Substitutions in a minibinder for tRNA uridine(34) hydroxylase

The starting design is an acidic, three-helix minibinder of 67 residues, set against tRNA uridine(34) hydroxylase from Brucella anthropi.

Target: MSNLPFTVAALYCFAPLPQYESLREPLAKLCCSNGIKGTLLLAAEGINGTVAGTPQAIEKLVQHITAIPGLADPELKYSHATEMPFHRMKVRLKREIVTMGVDGIDPLKSVGTYIAPQDWNALIADENTVVVDTRNDYEYAIGTFEGALDPQTKTFREFPEWVEQNRDKLEGKKIAMFCTGGIRCEKATAFVKGLGFDDVFHLKGGILKYLEEVPREDSMWNGECFVFDERVAVGHGLAESDVELCRACRRPISPEDKLSQFFEEGVSCAGCYDERTPEDRARYAERQKQVKLAEMRGAHKHIGS

Starting design: QDDGLGDDDLDDAEDDIAFNFMNDNDPFDDDDEDGDDPGSRAAEFFASLSPRERREFFRSFFKRLRR

The predicted pose of the binder on its target:
């Protein structure tokens, strides 16, 4: 089924890691020596990350992580890729592995009730349920569940204030929360329960798990979906696109955009030509020349370039 | 004077935004025990995109992934 050269692993685990700083170097070394790229966040409260590498490299990393005391049973999600999806490897020390900015929140001690994807529709269809999208405004704008409230946050740090300002919408209701992979909801539901709400629920595994497990014909997800295959593509706006990213500014460029007098492959597009000096464009042109020369040498395709 | 994001900043912003869509990393987070401020770079990049460009950015990333 998945014979693709890269495995992508998304993982998180809340656990007391009082010496988390000492984990950074061994993890970075293991990842770099095995060609793993992506991001791992380490904090006193646990680990959060998404990484990609060969199946063997990722298995080795997961075995290493699960051997660390407290991290034996992380939440893990796997996918596959034809090309390395990340540019570099970062292992970063953080105060929180997902930043809410509220002292005393501990999902290991108190958290909302986990709802499996198969049970989610019944919960959010109940008229006494308020559904809250814990993601930020730019994520909500792409798609959300039917009837979900949009906190209009720019960052997750703003979510606690939104809850305090909107207690009247939550009072007396079942409170159903969701996010992309589930980790924000671990903290969000803990926070809301700490305010004295009892009927607090969240979607186990987040939107991604729901879209994997709930058939399209039963789905209550509205809007655009970005998924690993076409199982959950919705609406006419989700047609496949020939859009590429500009190598200089990373703006999406369509085939029509390439007809611009300002377009030069690897150097500029109509969006960034005037943002750059001729010297800048010359540097990008030299980089593009080196890319073309590497291709002409008949070298093996580089993965994750 | 800086003319915007450098190439390494754009790579980091792309990786951070993709990470958010895979596993709930808020790319605009400013908690920087290691002295970096990656949230500012991702926020600046993403703010420069139109809504259509944001959707196409995510489509290009997810096209490469398979189950």
């Amino acid at each position: 089924m998945s014979n693709l050269p890269f495995t992508v692993a998304a993982l998180y685990c809340f656990a007391p890691l009082p010496q988390y700083e000492s984990l950074r170097e061994p993890l970075a070394k293991l990842c770099c020596s095995n060609g793993i790229k992506g991001t791992l966040l380490l904090a006193a409260e646990g680990i959060n990350g998404t990484v990609a590498g060969t199946p063997q490299a990722i298995e080795k990393l997961v075995q290493h992580i699960t051997a660390i005391p407290g991290l034996a049973d992380p939440e893990l999600k796997y996918s596959h890729a034809t090309e390395m999806p990340f540019h570099r490897m970062k292992v970063r020390l953080k105060r929180e592995i997902v930043t809410m900015g509220v002292d005393g929140i501990d999902p290991l001690k108190s958290v909302g009730t986990y709802i499996a994807p198969q049970d989610w529709n019944a919960l959010i269809a109940d008229e006494n349920t308020v559904v809250v999208d814990t993601r930020n405004d730019y994520e909500y704008a792409i798609g959300t569940f039917e009837g979900a409230l949009d906190p209009q946050t720019k960052t997750f740090r703003e979510f606690p204030e939104w809850v305090e300002q909107n207690r009247d919408k939550l009072e007396g209701k079942k409170i159903a929360m969701f996010c992309t992979g589930g980790i924000r909801c671990e903290k969000a539901t803990a926070f809301v329960k700490g305010l004295g709400f009892d009927d607090v629920f969240h979607l186990k595994g987040g939107i991604l798990k729901y879209l994997e497990e709930v058939p399209r014909e039963d789905s209550m997800w509205n809007g655009e979906c970005f998924v690993f295959d076409e199982r959950v593509a919705v609406g006419h706006g989700l047609a496949e696109s020939d859009v590429e990213l500009c190598r200089a500014c990373r703006r999406p460029i369509s085939p029509e955009d390439k007809l611009s007098q300002f377009f030069e492959e690897g150097v500029s597009c109509a969006g960034c030509y005037d943002e750059r000096t001729p010297e800048d464009r010359a540097r990008y042109a030299e980089r593009q020349k080196q890319v073309k020369l590497a291709e002409m040498r008949g070298a093996h395709k580089h993965i994750g370039s | 004077q800086d003319d915007g994001l450098g190439d390494d900043d754009l790579d980091d912003a792309e990786d951070d935004i993709a990470f958010n869509f895979m596993n709930d990393n808020d790319p605009f987070d400013d908690d920087d025990e290691d002295g970096d401020d990656p949230g500012s770079r991702a926020a600046e990049f993403f703010a420069s995109l139109s809504p259509r460009e944001r959707r196409e950015f995510f489509r290009s990333f997810f096209k490469r992934l398979r189950r």

Its first helix and long loop face the target's arginines and lysines, while its third helix lays phenylalanines on nonpolar patches. All structures and binding outcomes here are computed, not measured. Below, substituted residues belong to the binder and their partners to the target. The baseline is the best design so far.

1. Problem: Asp16 forms a salt bridge with Lys90, and Asn23 hydrogen-bonds to Leu11, Asn48 and Gly49. Is the D16Q/N23W mutant predicted to bind more or less avidly than the start? Solution: More avidly, and it becomes the baseline. Gln16 hydrogen-bonds to Arg92, while Trp23 packs against Ala10, Tyr12 and Leu208. Added burial may help, though neither substitution is tested alone.

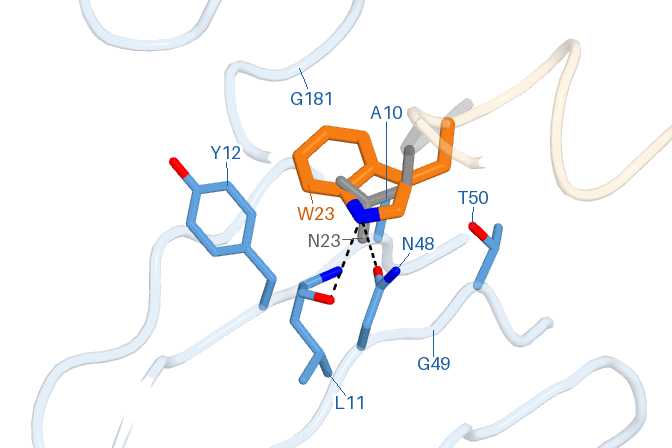
N23W near Ala10, Tyr12 and Asn48, with the old side chain gray, the new orange and target residues blue. In every panel, a dashed line is a polar contact in that particular model; some don't hold up in repeat predictions, and the text doesn't count them.

2. Problem: In the long loop, Asp24 hydrogen-bonds to the backbone from Thr180 to Ile183 and pairs with Arg184, while Phe28 touches Tyr138. How does D24Y/F28M fare in the prediction? Solution: Far worse. Met28 still touches Tyr138, but Tyr24 moves to Ala10 and Tyr12. A bulky ring probably cannot replace a carboxylate cradled by backbone amides.

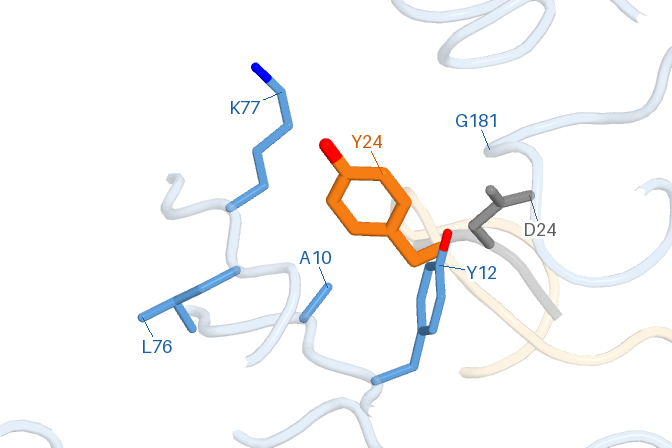
D24Y near Ala10, Tyr12 and Gly181, with the old binder laid onto the new pose.

3. Problem: Asp12 pairs with Arg88 and Lys90, and Lys63 hydrogen-bonds to the Val243 backbone. Could D12M/K63M tighten the modelled hold? Solution: No, it stays similar, and the baseline stands. Both methionines merely graze the target, suggesting that the lost polar contacts are dispensable.

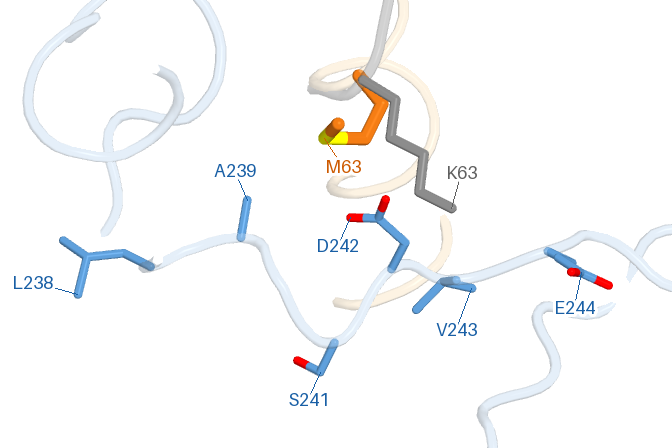
K63M near Ala239 and Val243.

4. Problem: Trp23 lies against Ala10, Tyr12 and Leu208, and Leu65 brushes His80 and Ala81. Is W23S/L65I expected to bind more or less avidly than the baseline? Solution: More avidly, and both substitutions carry forward. Ser23 hydrogen-bonds to Gly49 and Thr50, while Ile65 remains peripheral. Polar bonds may compensate for the lost packing, so bulk at position 23 appears unnecessary.

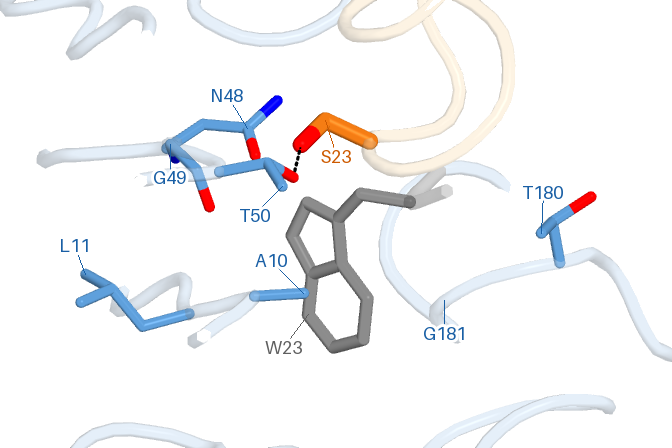
W23S near Asn48, Gly49 and Thr50.

5. Problem: In the second helix, Pro38 rests on Lys90 and Glu44 has no lasting partner. How does P38S/E44R fare in the model? Solution: Better, making it the new baseline. Ser38 hydrogen-bonds to Arg92, and the binder's Asp34 and Asp36 gain contacts with Leu93 and Lys90. The loop may sit better, although Arg44, still without a partner, could contribute indirectly.

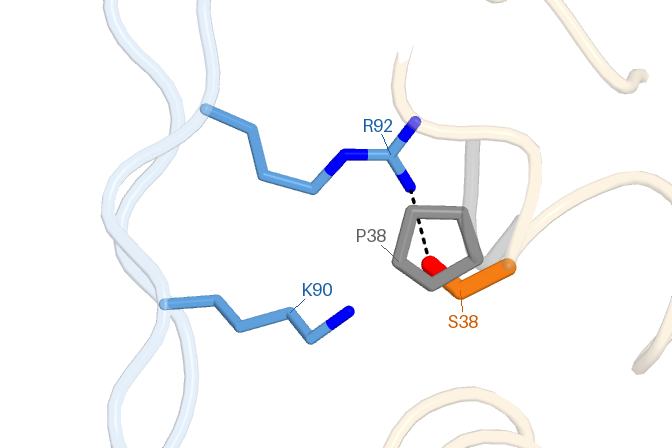
P38S beside Lys90 and Arg92.

6. Problem: Asp24 grips the Thr180 to Arg184 segment, while Ser48 makes no steady contact. Could D24G/S48A give a tighter predicted hold? Solution: No, a looser one. Ala48 also lacks a partner, and Gly24 offers only a backbone hydrogen bond to Arg184. Losing the carboxylate is the likely cost.

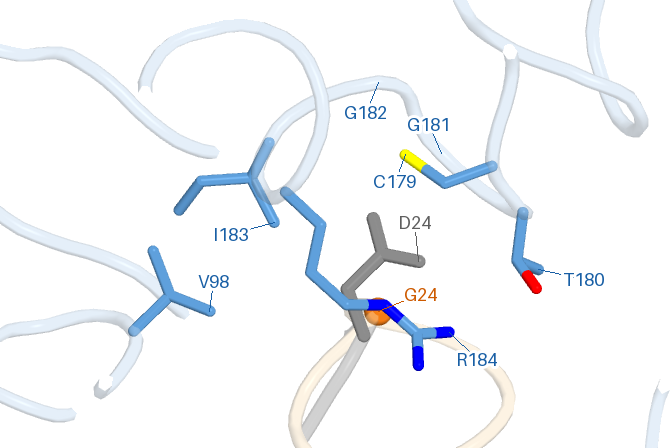
D24G beside the segment from Cys179 to Arg184.

7. Problem: In the first helix, Asp11 bonds with His87 and Arg250, and Met22 packs against Thr50 and Leu208. Should D11R/M22T bind more or less avidly, by prediction? Solution: Far less avidly. Arg11 puts positive charge beside Arg250, while Thr22 hydrogen-bonds to Thr50 but no longer reaches Leu208. Repulsion and lost packing may both count.

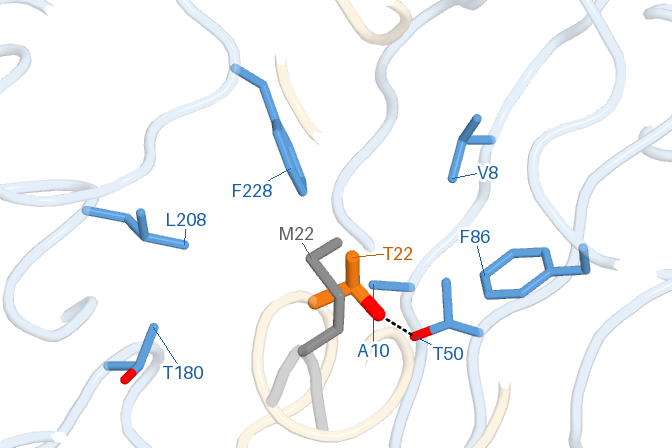
M22T near Thr50 and Leu208.

8. Problem: Leu5 lies against Arg283 and Tyr284, and Asp26 hydrogen-bonds to Asn136 and the Phe156 backbone. How is L5G/D26Q predicted to fare? Solution: Worse. Gly5 loses contact, while Gln26 keeps both hydrogen bonds but leaves Thr155. The lost leucine packing or the missing charge near Arg157 could be responsible.

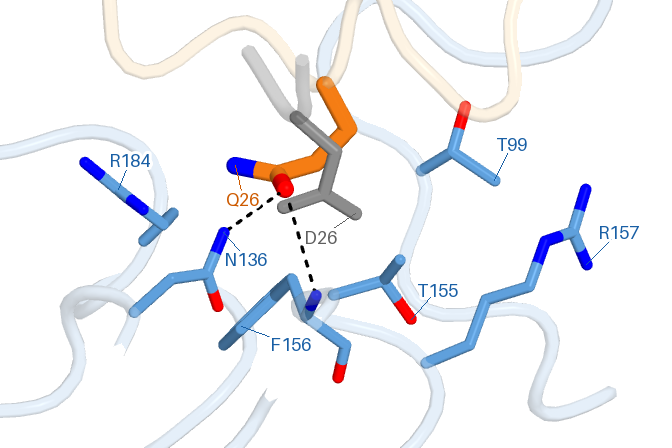
D26Q near Asn136, Thr155 and Phe156.

9. Problem: Phe58, in the third helix, touches Tyr138 and Phe226, while Arg66 touches Leu4 and bonds backbone to backbone with His80. Could F58Y/R66S tighten the computed hold? Solution: No, it stays similar, so neither is kept. Tyr58 packs against Ile142 and Phe226, and Ser66 retains the backbone bond, probably preserving what matters.

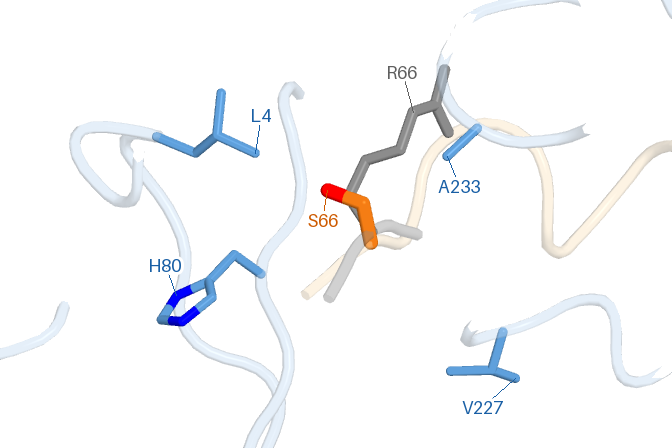
R66S near Leu4 and His80.

10. Problem: Leu10 rests on Cys249 and Arg250, and Asp24 occupies its backbone cradle. Is L10R/D24G modelled to bind more or less avidly? Solution: Far less avidly. Arg10 finds no partner, and Gly24 retains only a backbone bond to Arg184. The drop exceeds that of D24G/S48A, suggesting that arginine adds a penalty on this basic surface.

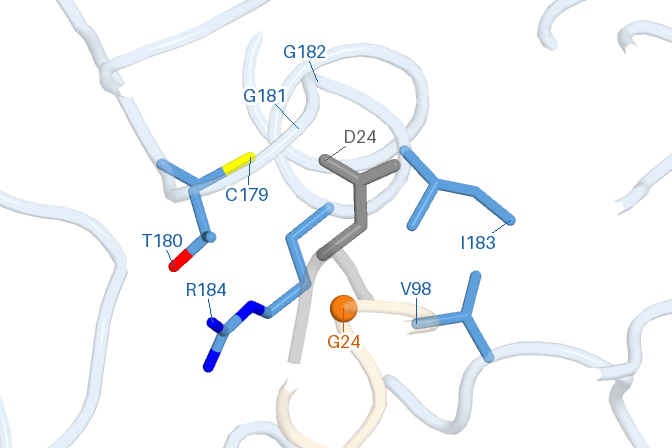
D24G near Thr180, Gly181 and Arg184.

11. Problem: Leu10 touches Cys249 and Arg250, while Phe19 covers Thr39, Leu41, Gly49 and Thr50. How does L10Q/F19M fare in the prediction? Solution: About equally, leaving the baseline unchanged. Gln10 still touches Arg250, and Met19 reaches Thr39 and Leu41. Partial packing apparently suffices.

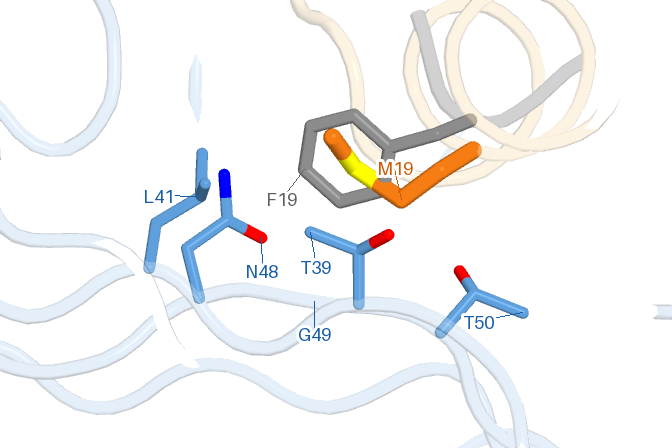
F19M near Thr39, Leu41 and Thr50.

12. Problem: Asp11 engages His87 and Arg250, and Asp26 bonds to Asn136 and Phe156. Could D11A/D26G tighten the predicted hold? Solution: No, it loosens. Ala11 touches His87 but loses the salt bridge, and Gly26 only skims Asn136 and Tyr138. Either lost carboxylate could explain this.

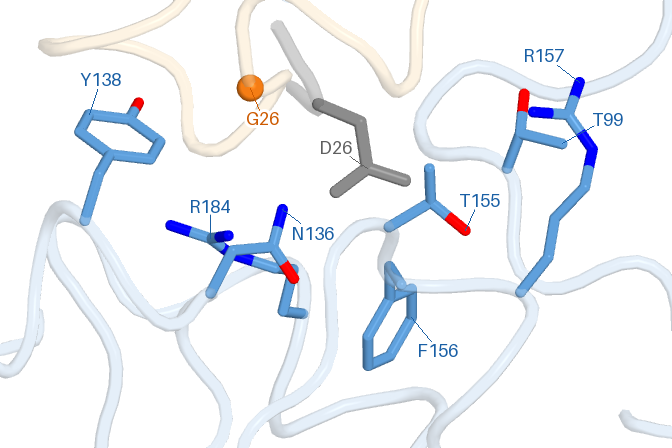
D26G near Asn136, Tyr138 and Phe156.

13. Problem: Leu10 packs against Cys249 and Arg250, while Glu14 touches His87 and pairs with Arg250. Is L10D/E14W expected to bind more or less avidly? Solution: Less avidly. Asp10 pairs with Arg276, and Trp14 lies against His87, Leu245 and Arg250. These gains apparently fail to repay the lost packing and salt bridge.

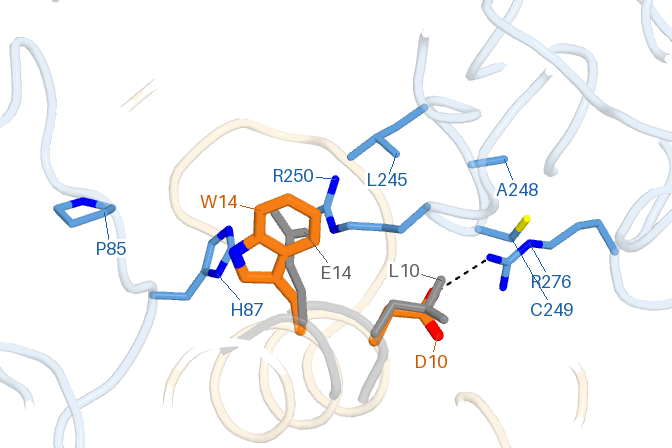
L10D and E14W near His87, Arg250 and Arg276.

14. Problem: Phe19 covers the strands around Leu41 and Thr50, and Pro27 rests on Tyr138. How does F19Y/P27F fare in the model? Solution: Far worse. The mutant cannot be placed reliably, so contacts offer no explanation. A buried hydroxyl or a loop loosened without its proline are only guesses.

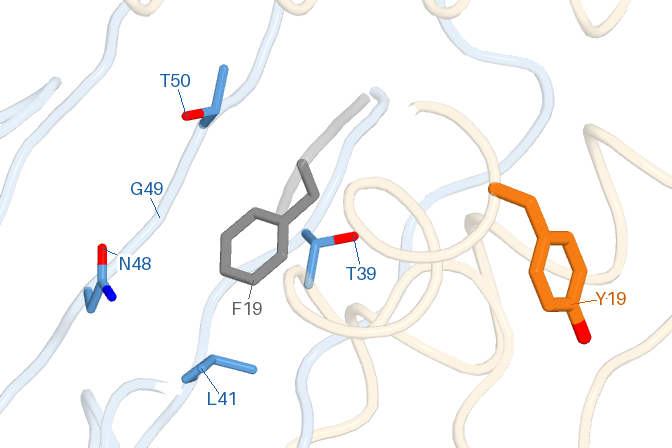
F19Y near Thr39, Leu41 and Thr50, with the mutant laid onto the earlier design's pose.

The best design is mutant 5, carrying D16Q, N23S, P38S, E44R and L65I. It is predicted to bind far better than the start, with a confidently modelled interface.

Final design: QDDGLGDDDLDDAEDQIAFNFMSDNDPFDDDDEDGDDSGSRAARFFASLSPRERREFFRSFFKRIRR

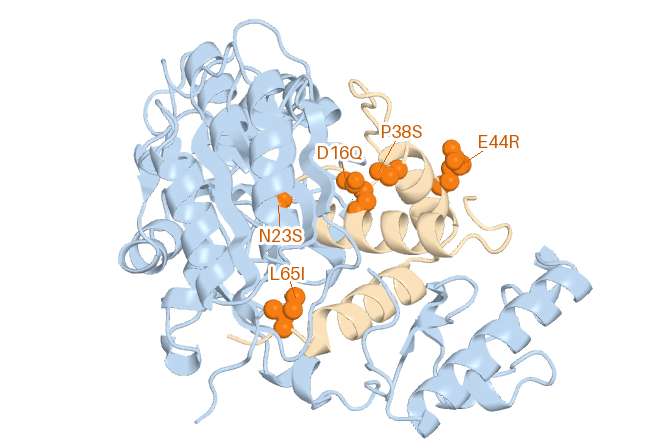
The final complex, with the target pale blue, the binder pale orange and side chains that differ from the start as orange spheres.

The predictions favor acidic binder side chains at this basic site. The clearest case is Asp24, held by the target's Thr180 to Arg184 segment. Asp11 and Glu14 facing Arg250, and Asp26 facing Asn136, also look worth keeping, although paired substitutions blur individual credit.

The favored binder has small polar serines at 23 and 38, glutamine at 16, and nonpolar packing from Leu5, Phe19 and Met22. Methionine at 19, glutamine at 10 and tyrosine at 58 appear tolerated, as do changes at 12, 63 and 66. The predictions argue against removing the carboxylate at 24, placing arginine at 10 or 11 near the target's Arg250, and combining Tyr19 with Phe27.